Researcher: The target is a DUF309 domain-containing protein from Planctomycetota.

Target sequence: MTLSRLLPQRPFPPYAFLPGRDPHPTRDPRGHSAGIEDDSTPQELTDIEDWSTTPEYLFGIDLYNHGYLWEAHEAWEALWHLAKPDPLRADFLQGLIQCTAATLKVRMGQPQGLEALARMGTERLERVAQQSGGVYMRLSVQAFLEAFRAFAASQPKDTETRPMILLDD

Starting minibinder: QLSSKSFPKHLGNPKFNKQLREIAKEKGYTALVNKKGTLYFRDKDGEIIKSPPELKPKVDKLASIMKAKPNVSEEELIKLLQ

Modeller: Every structure and outcome here is a computed prediction, not a laboratory measurement.

Researcher: The binder's Leu20, in its second helix, grazes target Leu45. After L20H, how well does it bind?

Modeller: Probably less well than before. The model cannot place this candidate reliably, perhaps because polar histidine suits a greasy neighbourhood poorly. The starting sequence remains the working design.

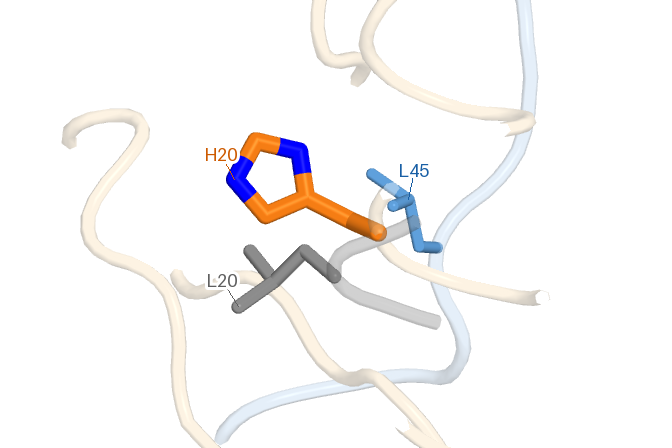
L20H beside target Leu45, with the old side chain gray, the new one orange and target residues blue. Only one of the repeated predictions is pictured each time, with dashes for its possible hydrogen bonds; the text goes by what most predictions agree on, which may be fewer bonds.

Researcher: Binder Lys56, in the third helix, has no stable contact with the target. Does K56E gain or lose affinity?

Modeller: It gains predicted affinity and becomes the working design. Glu56 makes no stable contact either, and binder Leu11 loses its packing against target Leu82, so the contacts don't explain the gain.

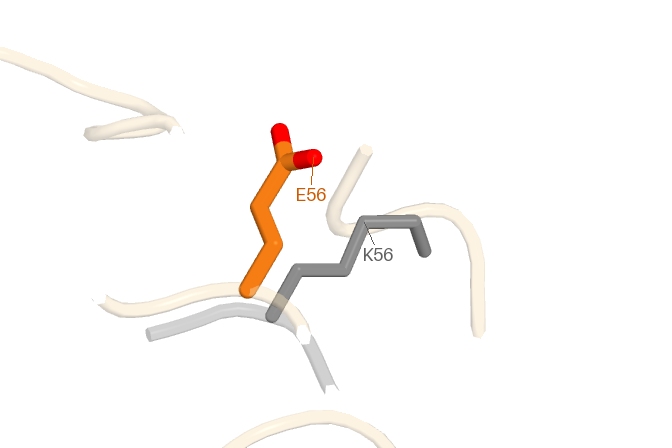
K56E, with no target residue near enough to draw.

Researcher: Binder Pro8, in the first helix, brushes target His81 and Lys84. How does P8Y fare against the working design?

Modeller: Far worse in the prediction, so Pro8 stays. No dependable pose emerges; a large aromatic ring may be hard to accommodate at this edge of the interface.

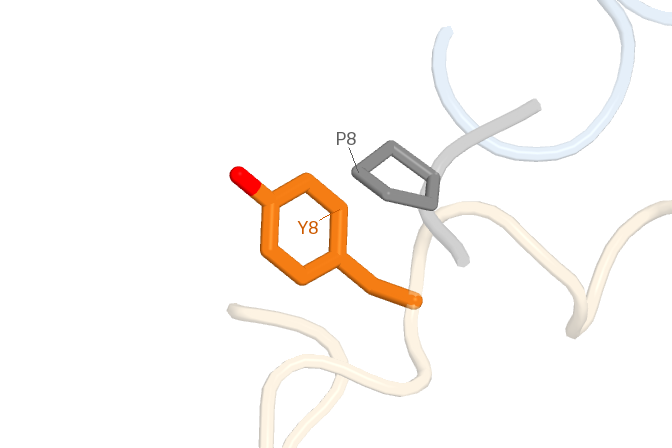
P8Y, with no target residue within drawing range.

Researcher: Binder Phe7, Lys69 and Val72 all lack consistent target contacts. Would binding suffer with F7Y+K69N+V72I?

Modeller: No, predicted binding improves, and all three are carried forward. The new side chains also make no consistent contact, but binder Leu11 again packs against target Leu82. The effect may be indirect, and no single substitution can be credited.

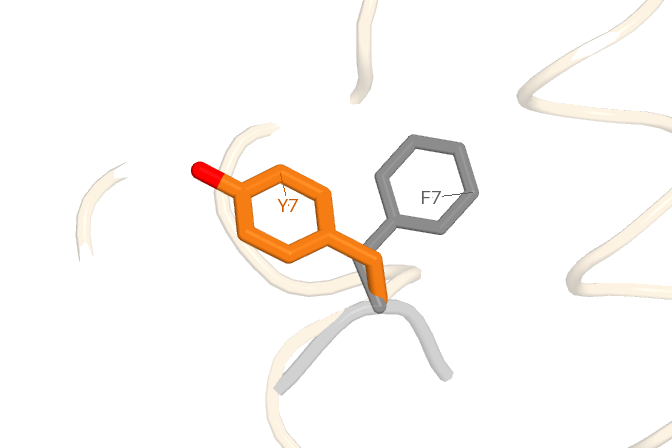
F7Y, with no target residue close enough to show.

Researcher: Binder Asn34 lightly touches target Pro42, binder Lys35 forms a salt bridge with target Glu37, and binder Lys36 skims target His81. True or false: N34M+K35R+K36L favors binding.

Modeller: False; it is predicted to disfavor binding strongly and is dropped. The complex becomes uncertain. Arginine keeps the positive charge, but the hydrophobic replacements on either side may suit this turn poorly. Their effects can't be separated.

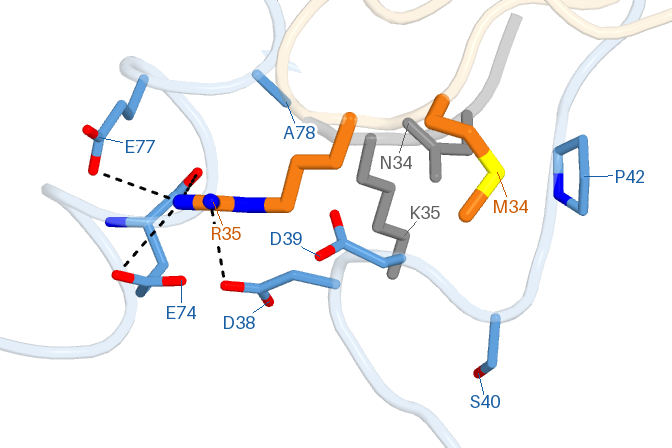
K35R and N34M with target Asp38, Asp39, Ser40, Pro42, Glu74, Glu77 and Ala78.

Researcher: Binder His10, in the first helix, just reaches target Pro85. Does H10W improve complementarity?

Modeller: No, modelled binding worsens greatly, and histidine stays. Tryptophan still only grazes Pro85, while binder Leu11 loses target Leu82. That contact also vanished with K56E, so its loss alone is a weak explanation.

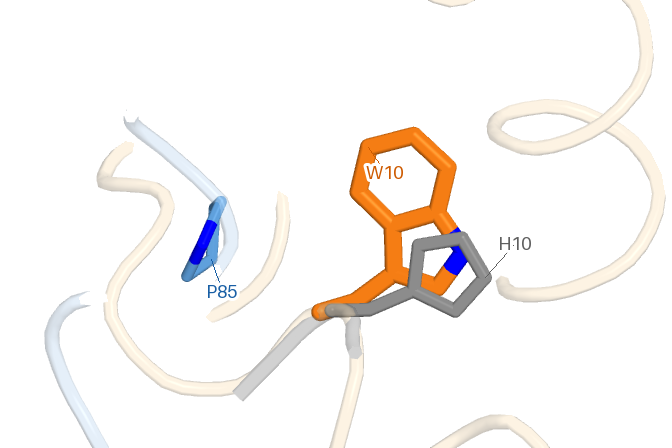
H10W beside target Pro85.

Researcher: Binder Lys9 brushes target Lys84 and Pro85, binder Leu11 rests against target Leu45 and Leu82, and binder Lys35 pairs with target Glu37. How well does K9R+L11M+K35D bind?

Modeller: Probably far less well, so the working design stands. There is no trustworthy pose. Aspartate could turn attraction to Glu37 into repulsion, and methionine could fit the leucines differently, but no substitution is isolated here.

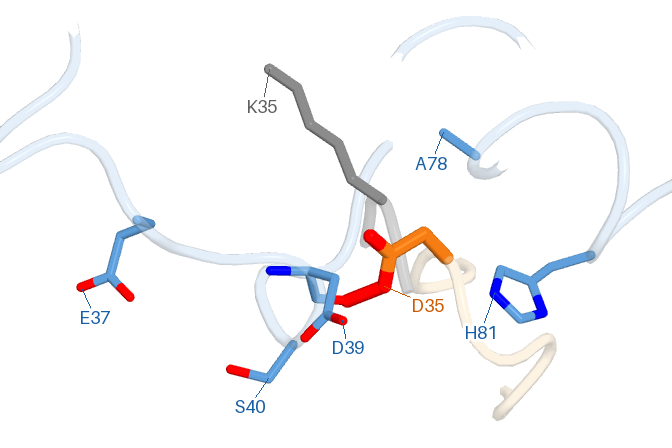
K35D with target Glu37, Asp39, Ser40, Ala78 and His81.

Researcher: Binder Asn34, on the first strand, has that faint contact with target Pro42. Does N34L gain or lose affinity?

Modeller: It loses a great deal of predicted affinity and is rejected. The model finds no convincing arrangement. Leucine is similar in size but lacks asparagine's amide, which may support the adjoining turn through hydrogen bonds.

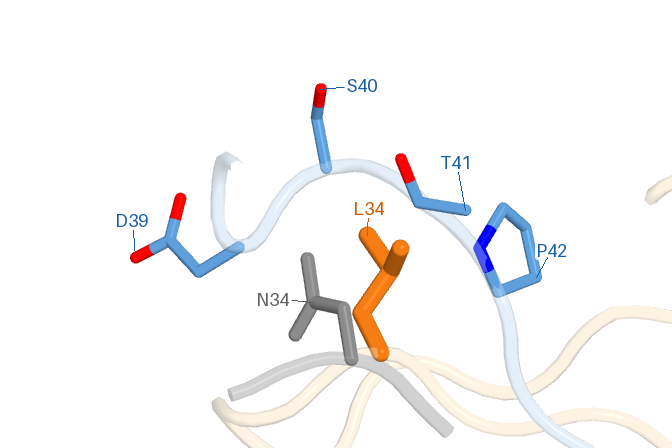
N34L with target Asp39, Ser40, Thr41 and Pro42.

Researcher: Binder Asn17 and Val33 both lie against target Leu45, and Val33 makes a backbone hydrogen bond with target Gln43. Binder Arg42 forms a salt bridge with target Glu44. How does N17H+V33S+R42K fare?

Modeller: Far worse in the model, and none is kept. The pose becomes unreliable. Serine can still make backbone hydrogen bonds, but offers Leu45 less hydrophobic surface and favors strands less than valine. Either other substitution could also contribute.

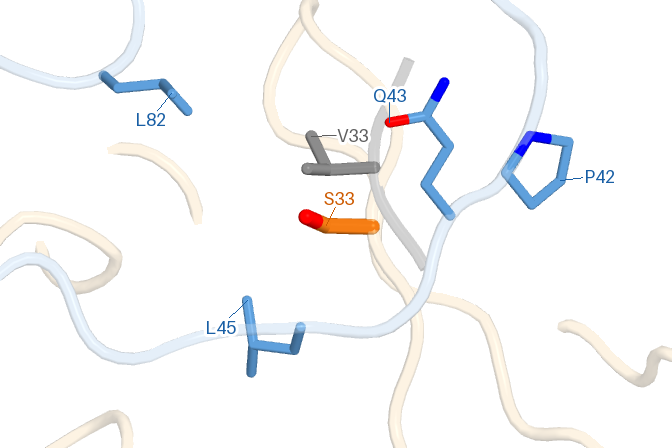
V33S with target Pro42, Gln43, Leu45 and Leu82.

Researcher: Binder Leu11 reaches from a loop to target Leu45 and Leu82. Would binding suffer with L11K?

Modeller: Yes, predicted binding suffers badly, so leucine stays. The candidate has no credible placement. Burying a charge against leucines means giving up water without gaining a polar partner, which is the likely cost.

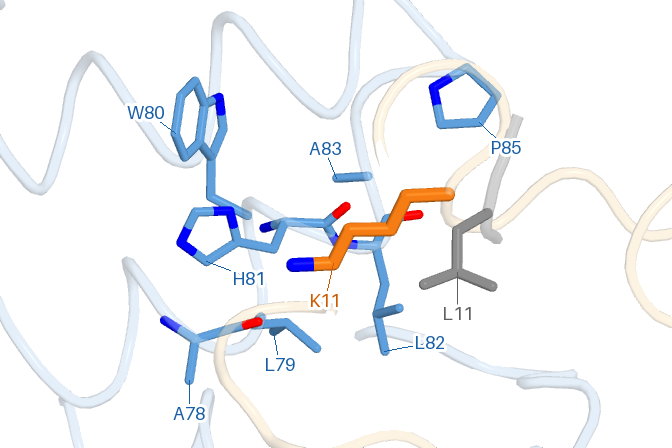
L11K laid onto the earlier design's pose, with target Ala78, Leu79, Trp80, His81, Leu82, Ala83 and Pro85.

Researcher: Binder Asn34 sits at the fringe of target Pro42. True or false: N34K favors binding.

Modeller: False; predicted binding declines, though less than with leucine, and asparagine stays. Lysine actually packs against Pro42, so more contact need not help. Every replacement here removes the short amide, which may matter to local shape; lysine at least remains polar.

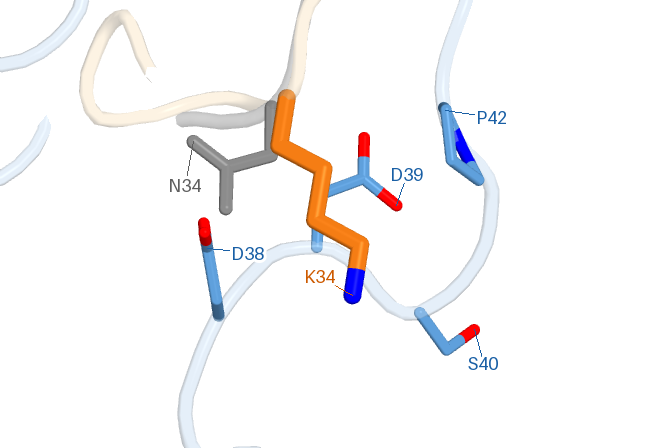
N34K with target Asp38, Asp39, Ser40 and Pro42.

Researcher: Binder Pro14 grazes target Asp47, binder Asn17 lies against target Leu45, and binder Gly37 brushes target His81. Does P14V+N17V+G37I improve complementarity?

Modeller: No, computed binding is much worse, and the candidate is discarded. Its placement is uncertain. Valine is a modest helix former, and isoleucine cannot adopt all of glycine's backbone angles, so the binder's shape may suffer. The cause remains unresolved.

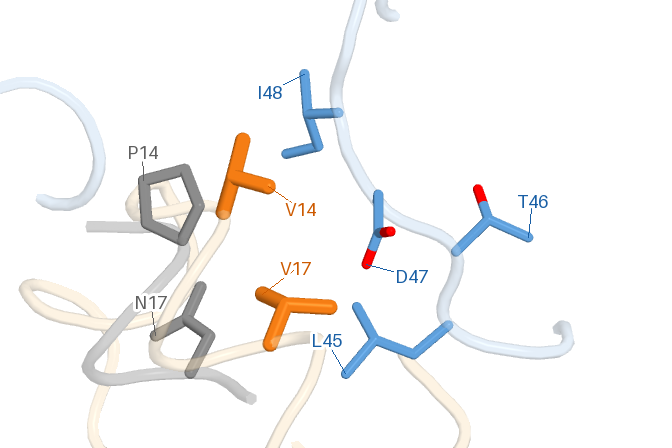
N17V and P14V with target Leu45, Thr46, Asp47 and Ile48.

Researcher: Binder His10 has only its light touch on target Pro85. After H10T, how well does the design bind?

Modeller: Probably much less well, so His10 remains. Threonine holds no consistent target contact. Since larger and smaller replacements both fare badly, histidine's particular shape or hydrogen bonding may matter, though its sparse contact doesn't show how.

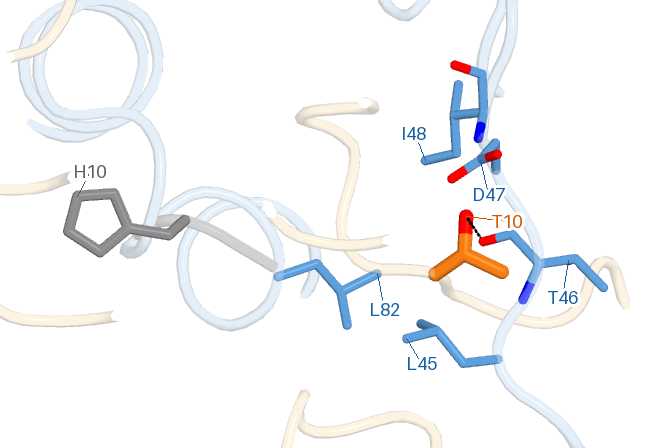
H10T, with the old binder laid onto the new pose and target Leu45, Thr46, Asp47, Ile48 and Leu82 drawn.

Researcher: Binder Arg21, in the second helix, hydrogen-bonds to the backbone of target Leu45 and forms a salt bridge with target Asp47. Does R21K gain or lose affinity?

Modeller: Neither; predicted affinity is about conserved, and the working design keeps arginine. Lysine preserves both interactions and also leans on Leu45, while binder Lys36 picks up target Asp39. A long, positive hydrogen-bond donor seems sufficient here.

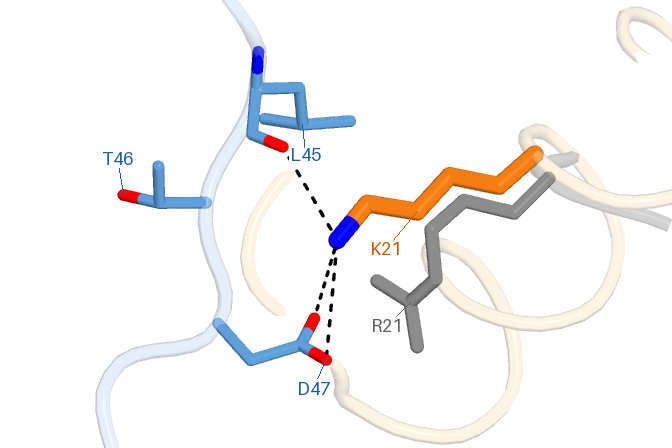
R21K with target Leu45, Thr46 and Asp47.

Researcher: In the working design, binder Pro8 skims target Lys84. How does P8A fare?

Modeller: Better in the prediction, and it becomes the working design. Alanine only brushes target His81 and Lys84, so contacts explain little. It may steady the first helix while staying small, which would also fit tyrosine's poor showing.

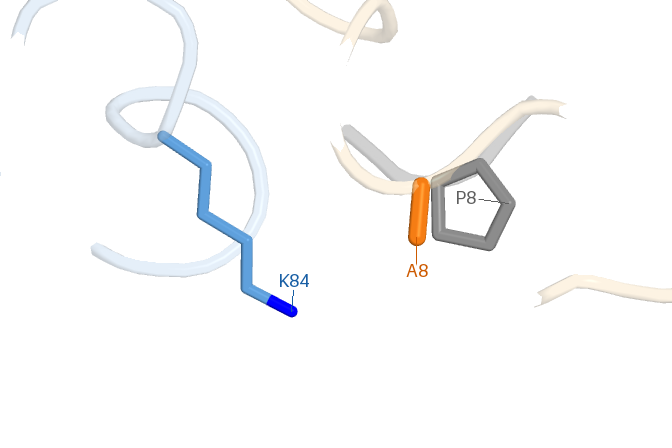
P8A beside target Lys84.

Researcher: Which design is best overall?

Modeller: The one carrying F7Y+P8A+K56E+K69N+V72I. It is predicted to bind far better than the start, with a confidently modelled interface, although none of these positions makes substantial target contact.

Final sequence: QLSSKSYAKHLGNPKFNKQLREIAKEKGYTALVNKKGTLYFRDKDGEIIKSPPELEPKVDKLASIMKANPNISEEELIKLLQ

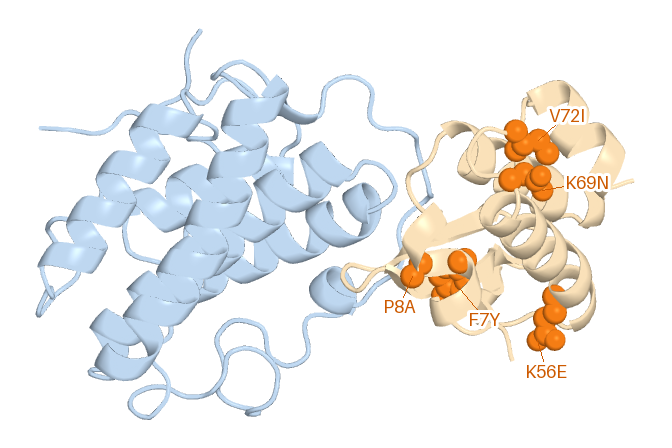
The final complex, target pale blue and binder pale orange, with side chains that differ from the start as orange spheres.

Researcher: What does this target want from a binder?

Modeller: The predictions favor a strand laid along the target's loop from Pro42 to Leu45. Binder Ala31 and Val33 make backbone hydrogen bonds with target Leu45 and Gln43, respectively, while binder Thr30, Leu32 and Tyr40 add packing along that loop. Target Leu45 wants hydrophobic cover from binder Ala31, Val33 and Leu11, with Leu11 also reaching target Leu82.

Around that centre, the modelled interface uses positive side chains: binder Arg42 for target Glu44, and arginine or lysine at binder position 21 for target Asp47, which also accepts a hydrogen bond from binder Asn17. Binder Asn13 rests on target Pro85, and binder Lys35 on target Ala78.

The predictions also favor keeping binder His10, Leu20 and Asn34, with small alanine at position 8. They argue against a charge at binder position 11, a bulky ring at 8, and swapping Asn34 for a greasy or longer side chain merely to add contact.